# Mutating a nanobody against a DUF1127 protein

The target is a DUF1127 domain-containing protein from Acuticoccus, possibly just one domain of it: MTTNTTVARSRGTSILGAIAQKLRHAYTIRRRRAAFARMLNLDHHVLEDIGLTRADIYWGMSLPLEENAAVVVRNKRIADRRYGR

The starting nanobody is: DVQLVESGGGVVQPGGSLRLSCVASGYTVSENANGWYRQAPGKEREKVAHINIFGTTFYADSAKGRFTISRDESKNTVYLQMNSLRPEDTAAYYCRAFLIDSTEFYWGQGTLVTVSS

Modelled complex:
Amino acid sequence: MTTNTTVARSRGTSILGAIAQKLRHAYTIRRRRAAFARMLNLDHHVLEDIGLTRADIYWGMSLPLEENAAVVVRNKRIADRRYGR
Amino acid sequence: DVQLVESGGGVVQPGGSLRLSCVASGYTVSENANGWYRQAPGKEREKVAHINIFGTTFYADSAKGRFTISRDESKNTVYLQMNSLRPEDTAAYYCRAFLIDSTEFYWGQGTLVTVSS
Repeated sequence: MTTNTTVARSRGTSILGAIAQKLRHAYTIRRRRAAFARMLNLDHHVLEDIGLTRADIYWGMSLPLEENAAVVVRNKRIADRRYGR
Repeated sequence: DVQLVESGGGVVQPGGSLRLSCVASGYTVSENANGWYRQAPGKEREKVAHINIFGTTFYADSAKGRFTISRDESKNTVYLQMNSLRPEDTAAYYCRAFLIDSTEFYWGQGTLVTVSS
């Protein structure tokens, strides 16, 4: 008559695992965006060396958090160069 | 862990050549930015050559025509070929990387180049 207690606890563990994974993902994408935004603090010549402008960084900051802004900006610049030749 | 290890420095006569290597670990060198910098005693660190995230190369005026930056994806290595070396090229040479995915910079510990008779 006490055999059903175990089933409830296994569901709780699965739920906590899913919550933890969501929190890790949210932390990861927020930290990545914060690091991208900090590039505005770089000197102009440092940005030139890597190939980005401050306008690129501002545009990338408007992208959904799930996007890797640096990668999306680079890919857009590659596309623009090919068509702007 | 991201790491950059320079090698290939040494003592060479004026007019000689050296090839510096920067072996990267923890990331791949393709599609990222890489550069070579140098610092002579009593001077500030200065850019020598650079590859940006689009693969475009740049050279300081002092290096143009004599130095070539390149990379080998199979060895995950960035090179600086230095030809027609002069005593003014004597410095510690440093590799720098910019990683697009993390937007972080990394430096190597340097390799010494001495150009003297």

The site is mostly helical. It includes the target's Ala35, Phe36 and Met39, a stretch from Glu48 and Asp49 through Ile50 into a loop at Gly51 and Leu52, and a region from Asn68 to Arg81 rich in arginine. Numbering is sequential along each chain, without antibody conventions.

The structures and binding effects here all come from a prediction model, so take them as plausible estimates rather than measurements. Every mutation is in the nanobody, and each candidate is compared with the reference, the best design up to that point.

## Candidate 1

Changing asparagine 52 to glutamate in CDR2 and phenylalanine 105 to leucine in CDR3 is predicted to diminish binding sharply. In the reference, both touch the target's Ile50. The candidate has no reliable docking arrangement, so its contacts are unknown, though glutamate might be repelled by the target's nearby Glu48 and Asp49.

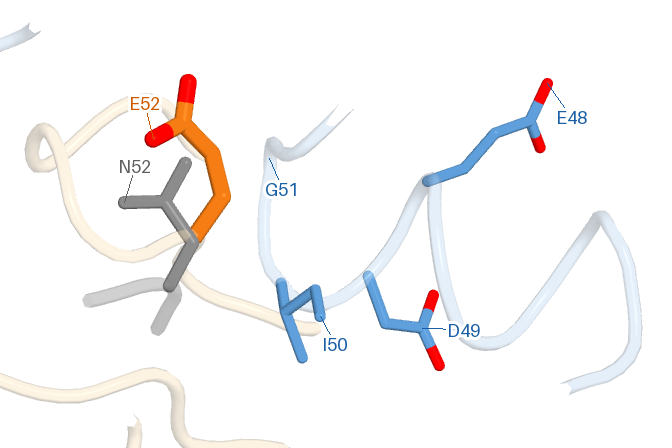
Asparagine 52 to glutamate near target Glu48 through Gly51, with the old side chain gray, the new one orange and target residues blue. Each close-up shows one of several predicted models, with close polar atoms joined by dashes; the discussion ignores those that don't recur across predictions.

## Candidate 2

With arginine 96 to valine and phenylalanine 98 to tyrosine in CDR3, the nanobody is predicted to bind much worse. Arg96 forms a salt bridge with the target's Asp49, which valine cannot replace. Tyr98 keeps the target's Ile50 but trades Met39 for Leu42 and Val46. The lost charge pair is a plausible cause.

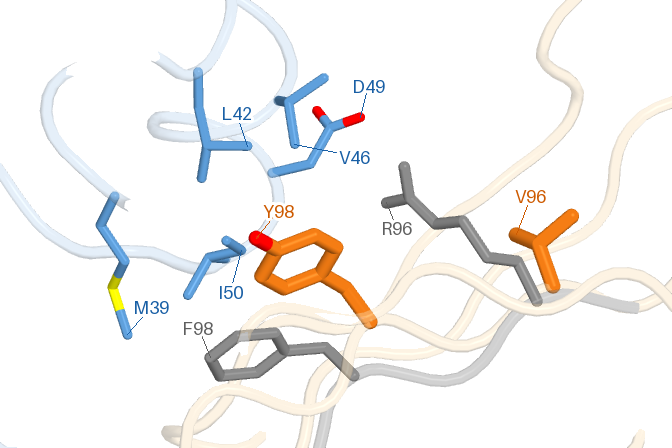
Arginine 96 to valine and phenylalanine 98 to tyrosine, with target Met39, Asp49 and Ile50.

## Candidate 3

Aspartate 101 to glutamate plus threonine 103 to leucine, both in CDR3, is predicted to boost binding. Glu101 retains the backbone hydrogen bond to the target's Asn68 and also reaches Val71. Leu103 gives up threonine's hydrogen bond to the target's Ala35 backbone but lies against Ala35, Phe36 and Met39, a nonpolar patch that probably suits it. This becomes the reference.

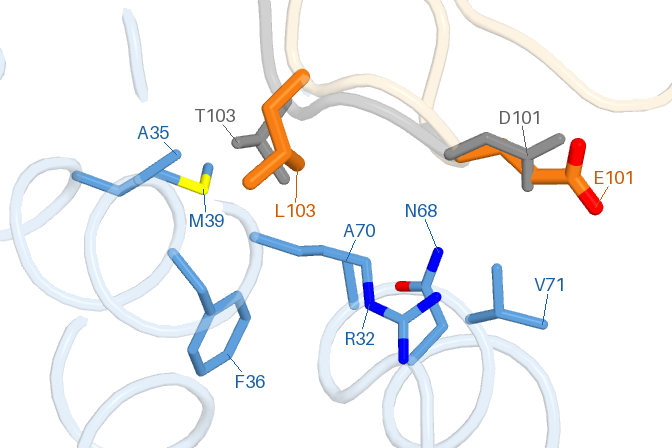
Aspartate 101 to glutamate and threonine 103 to leucine, with target Ala35, Phe36, Met39, Asn68 and Val71.

## Candidate 4

Isoleucine 53 to valine and phenylalanine 54 to leucine give a CDR2 variant that is predicted to bind better. Val53 loses side-chain contact with the target's Ile50 and Leu52 but preserves the backbone hydrogen bond to Ile50. Leu54 stays against the target's Arg77, Ile78 and Arg81, adding a backbone bond to Arg81.

The smaller pair may let the loop settle closer, since the nanobody's Asn52 now bonds to the target's Glu48 backbone. Both mutations carry forward.

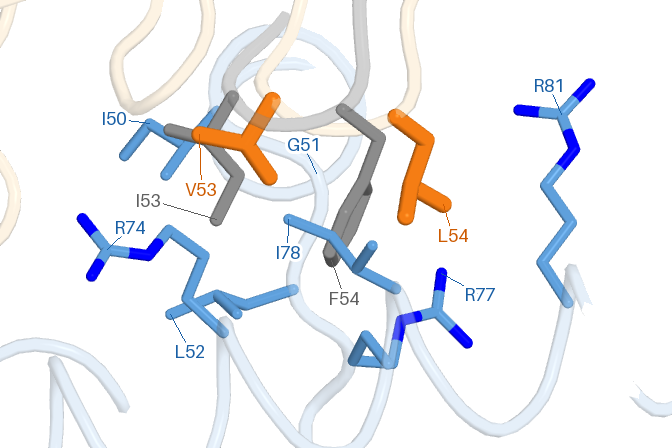
Isoleucine 53 to valine and phenylalanine 54 to leucine, with target Ile50, Arg74, Arg77, Ile78 and Arg81.

## Candidate 5

Asparagine 52 to aspartate, paired with phenylalanine 98 to tyrosine, is predicted to diminish binding. Asn52 touches the target from Asp49 to Gly51, whereas Asp52 keeps only Gly51 and loses the bond to Glu48. Aspartate lacks the amide's hydrogen-bond donor and brings negative charge near acidic residues, a likely penalty. Tyr98 still meets the target's Ile50.

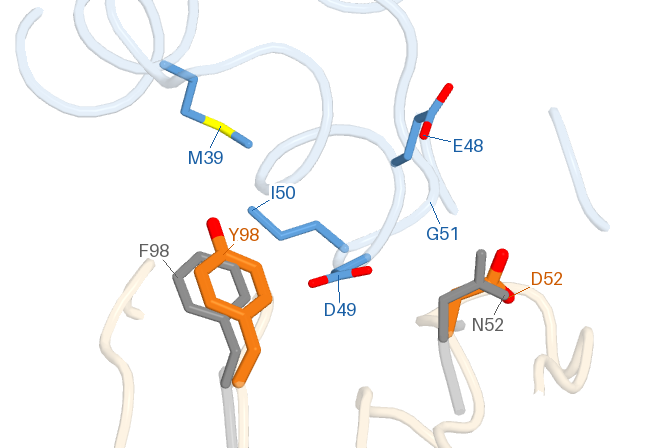
Asparagine 52 to aspartate and phenylalanine 98 to tyrosine, with target Met39 and Glu48 through Gly51.

## Candidate 6

After isoleucine 100 to glycine and leucine 103 to isoleucine in CDR3, the design is predicted to bind far worse. The model cannot place it confidently. Glycine removes a side chain covering the target's Ala70, Val71 and Arg74, and isoleucine's earlier branch may fit poorly beside the target's Phe36.

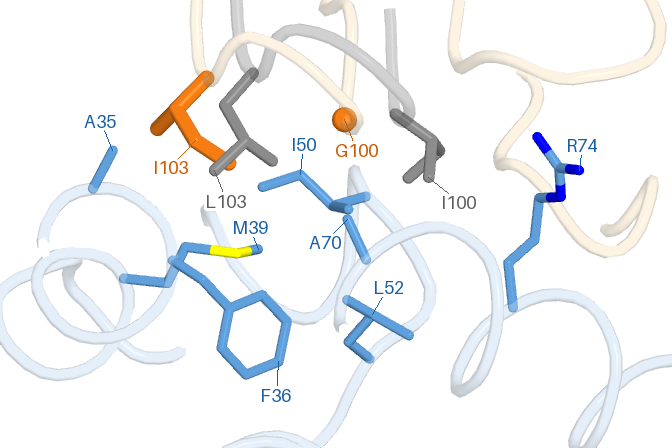
Isoleucine 100 to glycine and leucine 103 to isoleucine, with target Phe36, Met39, Ala70 and Arg74.

## Candidate 7

Histidine 50 to arginine in CDR2, with isoleucine 100 to phenylalanine and glutamate 101 to arginine in CDR3, is predicted to boost binding. Arg50 replaces histidine's hydrogen bond to the target's Asp49 backbone with a salt bridge to its side chain. Phe100 leaves the target's Val71 but reaches Ile50 and Leu52 while keeping Ala70 and Arg74.

Arg101 makes the same contacts as glutamate. Charge pairing and broader nonpolar coverage could both contribute, and all three mutations enter the reference.

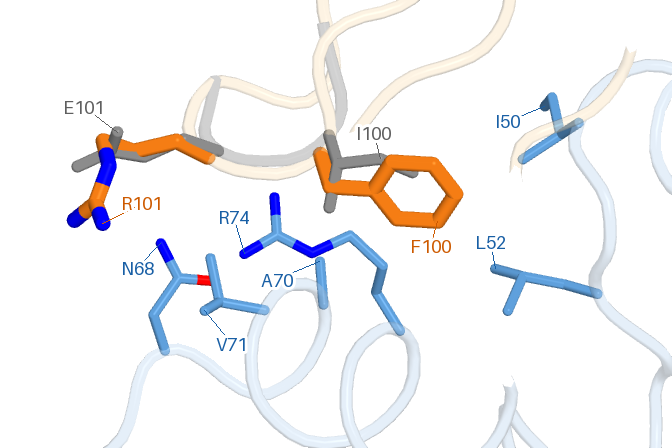
Isoleucine 100 to phenylalanine and glutamate 101 to arginine, with target Ile50, Leu52, Asn68, Ala70, Val71 and Arg74.

## Candidate 8

The combination of phenylalanine 98 to methionine and leucine 103 to methionine is predicted to bind worse. Met98 holds the target's Ile50 but loses Met39, while Met103 keeps leucine's partners and adds the target's Arg32. Flexible methionines may fill these spaces less snugly.

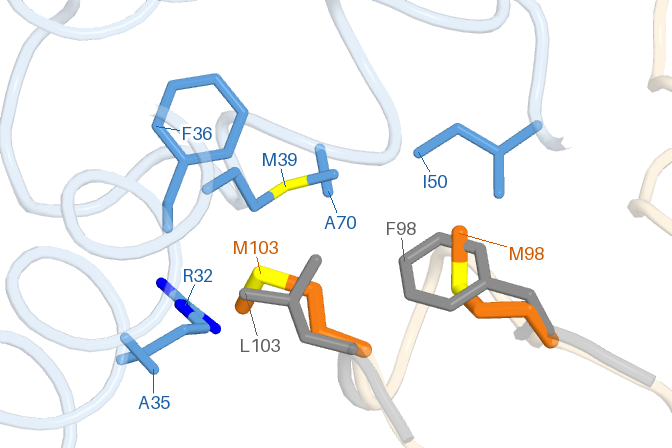
Phenylalanine 98 and leucine 103 each changed to methionine, with target Arg32, Phe36, Met39 and Ile50.

## Candidate 9

Asparagine 32 to glycine in CDR1, phenylalanine 58 to tyrosine in CDR2 and phenylalanine 100 to aspartate are together predicted to diminish binding greatly. No dependable complex emerges. Asn32 only grazes the target's Arg74, and Phe58 rests on its Glu48 and Asp49. I mainly suspect Asp100, which swaps a ring on a largely nonpolar surface for a charge.

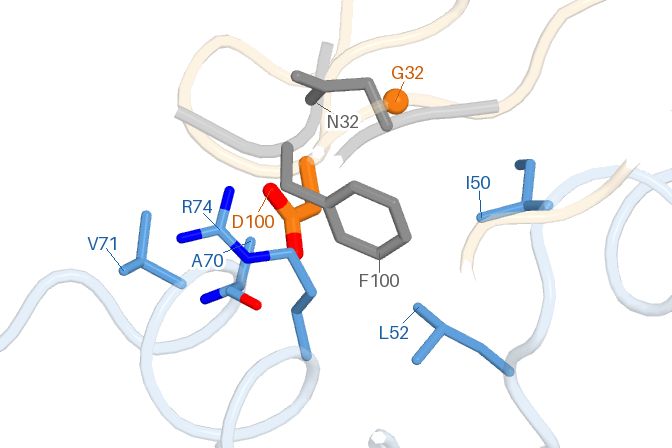
Asparagine 32 to glycine and phenylalanine 100 to aspartate, overlaid on the earlier pose near target Ile50, Leu52 and Arg74.

## Candidate 10

With asparagine 32 to glutamine, asparagine 52 to methionine and phenylalanine 100 to glutamate, the nanobody is predicted to bind much worse. Its placement is uncertain. Methionine cannot reproduce Asn52's bond to the target's Glu48, and glutamate is presumably a poor partner for the target's Ile50 and Leu52.

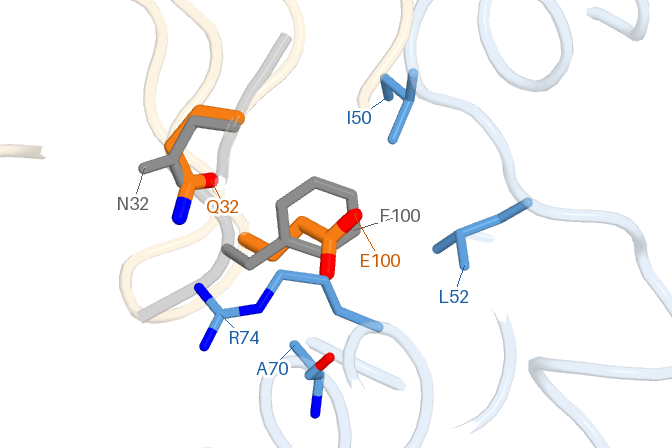
Asparagine 32 to glutamine and phenylalanine 100 to glutamate, overlaid on the earlier pose near target Ile50, Leu52 and Arg74.

## Candidate 11

Glutamate 31 to tyrosine in CDR1 plus valine 53 to glutamine is predicted to diminish binding. Tyr31 still touches the target's Arg74 but loses the backbone hydrogen bond to it. Gln53 bonds to the target's Gly51 backbone, while the backbone pairing with Ile50 disappears. The new bond apparently does not make up for those losses.

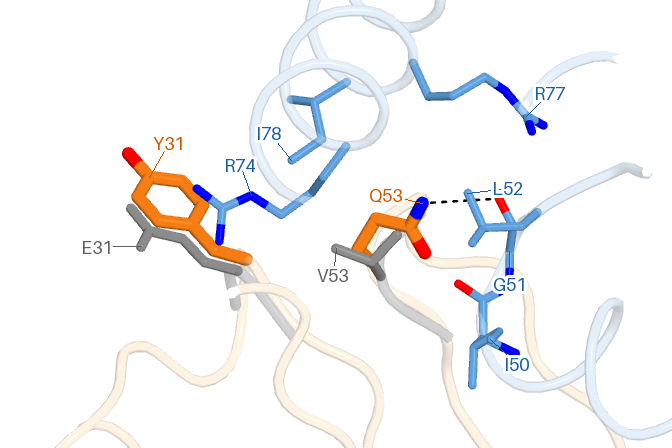
Glutamate 31 to tyrosine and valine 53 to glutamine, with target Ile50, Gly51, Arg74 and Ile78.

## Candidate 12

A variant carrying leucine 54 to phenylalanine, phenylalanine 98 to tyrosine and leucine 103 to glycine is predicted to bind far worse. Gly103 leaves the target's Ala35, Phe36 and Ala70 without their leucine partner. Tyr98 keeps its contacts, but with Phe54 restored, CDR2 loses its bonds to the target's Arg81 and Glu48. Both loops probably suffer.

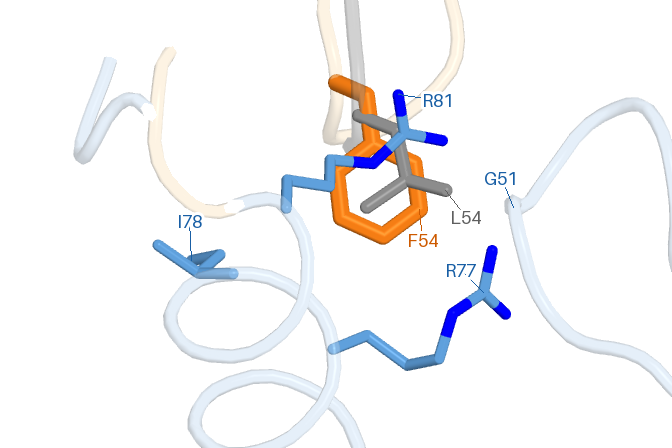
Leucine 54 to phenylalanine, with target Gly51, Arg77, Ile78 and Arg81.

## Candidate 13

Phenylalanine 58 to tyrosine with phenylalanine 100 to asparagine is predicted to diminish binding severely. No trustworthy arrangement is found. Even without a charge, a small polar residue may be inadequate against the target's Ile50, Leu52 and Ala70. Tyr58 also appears in candidate 9, however, and could share the blame.

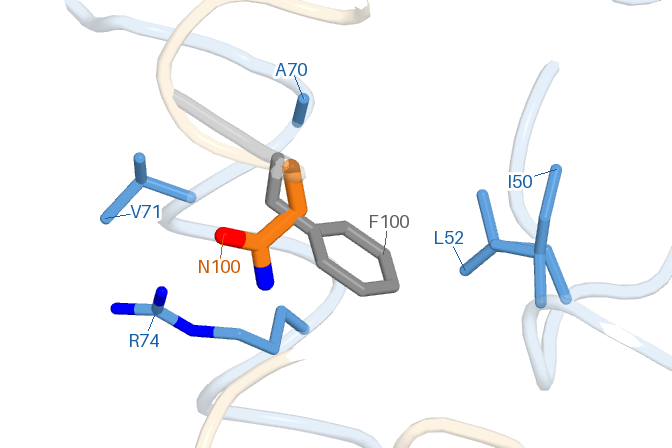
Phenylalanine 100 to asparagine, overlaid on the earlier pose near target Ile50, Leu52, Ala70 and Arg74.

## Candidate 14

Mutating asparagine 32 to serine, leucine 54 to methionine and phenylalanine 100 to tyrosine yields a design predicted to bind much worse. Ser32 makes no consistent contact, and Met54 loses the backbone bond to the target's Arg81. Tyr100 hydrogen-bonds to the target's Ile50 backbone in place of nonpolar contact with that residue. Its hydroxyl may disturb CDR2, where Asn52 loses its bond to the target's Glu48.

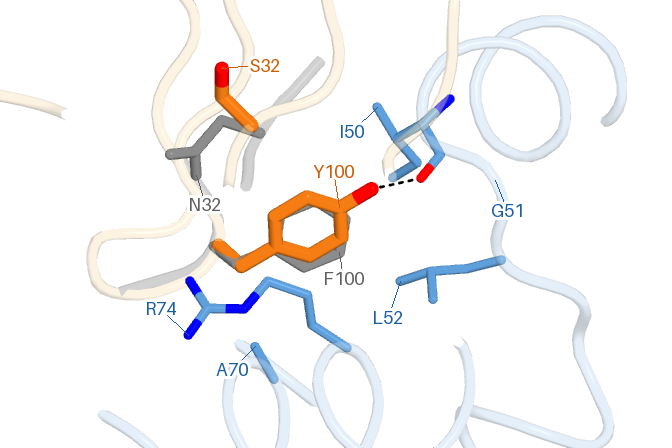
Asparagine 32 to serine and phenylalanine 100 to tyrosine, with target Ile50, Leu52, Ala70 and Arg74.

## Candidate 15

Asparagine 52 to isoleucine, valine 53 to tyrosine and phenylalanine 100 to threonine are predicted to diminish binding substantially. Ile52 cannot bond to the target's Glu48, Tyr53 exchanges the Ile50 backbone pairing for a bond to Gly51, and Thr100 no longer reaches the target's Ile50 or Leu52. Each likely loosens the hold on this stretch.

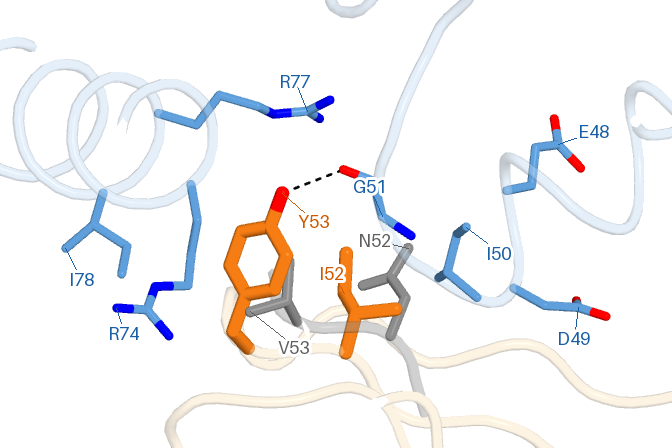
Asparagine 52 to isoleucine and valine 53 to tyrosine, with target Glu48 through Gly51, Arg74 and Ile78.

## Candidate 16

With alanine 33 to arginine in CDR1, leucine 54 to arginine and phenylalanine 98 to tryptophan, the design is predicted to bind far worse. Arg33 adds a salt bridge to the target's Asp49, and Trp98 keeps phenylalanine's partners. But Arg54 puts positive charge beside the target's Arg77, and the backbone bonds to Ile50, Arg74 and Arg81 vanish. Repulsion and crowding may outweigh the added bridge.

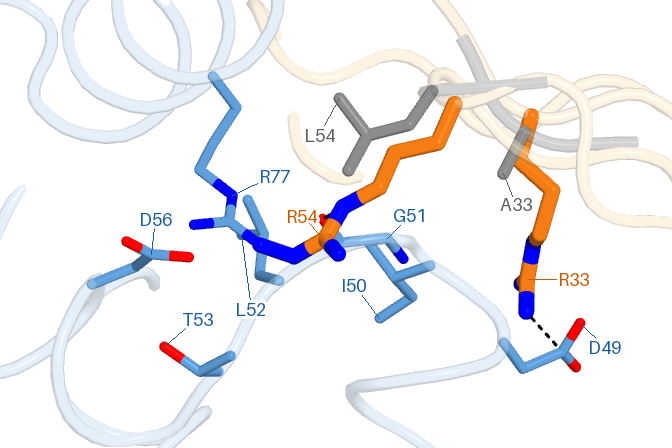
Alanine 33 and leucine 54 each changed to arginine, with target Asp49, Ile50, Gly51 and Arg77.

## Candidate 17

Leucine 54 to aspartate plus phenylalanine 100 to alanine is predicted to diminish binding drastically. The model settles on no convincing complex. Alanine is probably too short to span the target's Ile50 and Ala70, while aspartate removes leucine's nonpolar surface from beside Arg77 and Arg81.

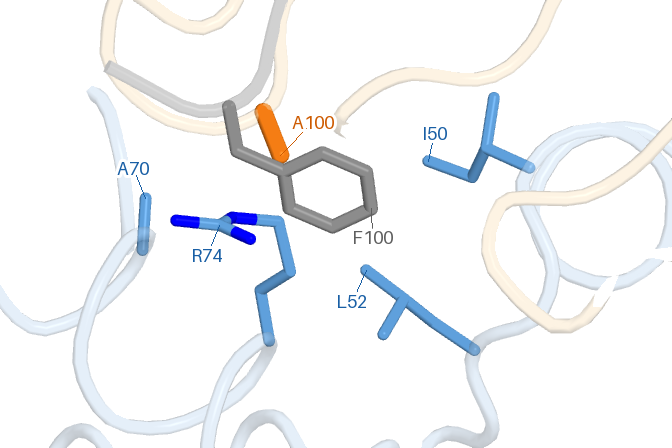
Phenylalanine 100 to alanine, with target Ile50, Leu52, Ala70 and Arg74.

## Candidate 18

The pairing of arginine 101 to glutamate and leucine 103 to phenylalanine is predicted to bind much worse. Glu101 keeps the target's Asn68 and Val71, and Phe103 adds Met39 to leucine's partners, so the contacts do not explain the drop. Glutamate is present in earlier references, which hints that the larger ring may be responsible.

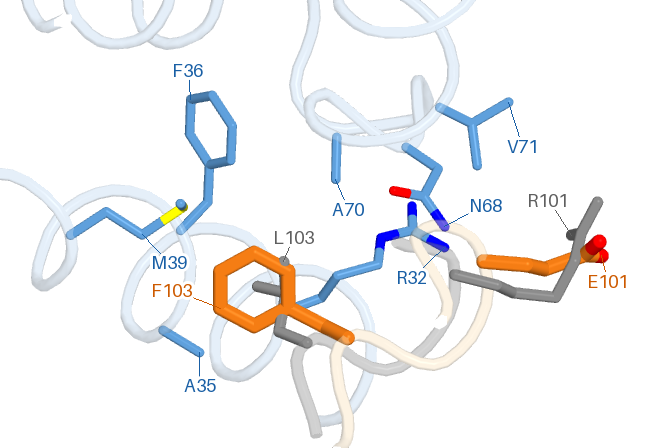
Arginine 101 to glutamate and leucine 103 to phenylalanine, with target Phe36, Met39, Asn68 and Val71.

## Candidate 19

Valine 53 to glutamate and leucine 54 to aspartate are predicted to diminish binding markedly. Glu53 forms a salt bridge with the target's Arg77, but the backbone bonds to Ile50 and Arg81 are lost. So are the nanobody's Arg50 bridge to Asp49 and Asn52 bond to Glu48. Matching the target's positive charge seems to cost the loop its fit.

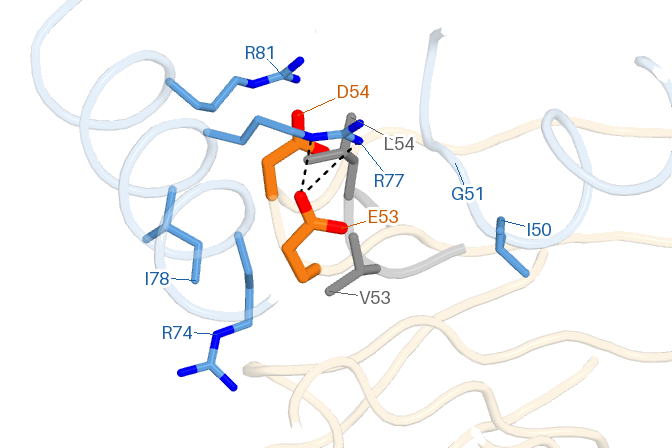
Valine 53 to glutamate and leucine 54 to aspartate, with target Ile50, Arg74, Arg77 and Arg81.

## What this target wants

The best design is candidate 7, which builds on candidates 3 and 4. It has a confidently modelled interface and is predicted to bind far better than the starting nanobody: DVQLVESGGGVVQPGGSLRLSCVASGYTVSENANGWYRQAPGKEREKVARINVLGTTFYADSAKGRFTISRDESKNTVYLQMNSLRPEDTAAYYCRAFLFRSLEFYWGQGTLVTVSS

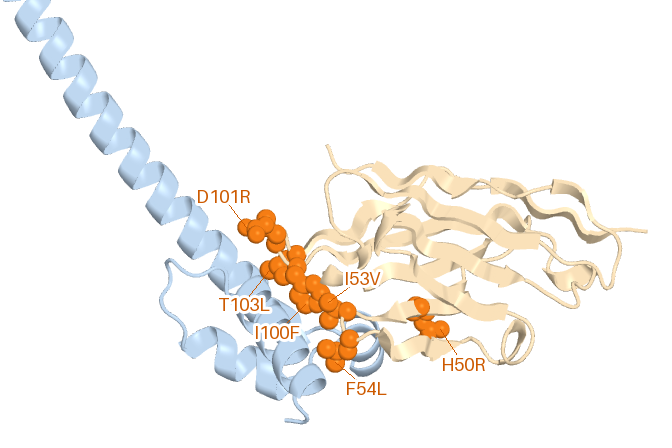
The final complex, with the target pale blue, the nanobody pale orange and side chains that differ from the start as orange spheres.

Mutations always come in groups here, so individual preferences are inferences. In CDR3, the predictions favor nonpolar side chains of the right shape: Phe100 across the target's Ile50, Leu52, Ala70 and Arg74, Phe98 against its Met39 and Ile50, and Leu103 against its Ala35 and Phe36. Nanobody position 101 bonds through its backbone and seems less particular, with arginine in the best design.

Around the target's Asp49, the predictions favor positive partners, namely the nanobody's Lys47 and Arg50, with Phe58 alongside and Arg96 retained. They also favor a hydrogen-bond network in which Asn52 reaches the target's Glu48, compact Val53 and Leu54 bond through their backbones to Ile50 and Arg81, and Glu31 does the same with Arg74.

On the nanobody, the predictions argue against small or polar residues at 100, replacing Asn52, changing the shape of Phe98 or Leu103, and bulk or charge at 53 and 54. An extra salt bridge does not appear to pay when it costs the backbone hydrogen bonds around it.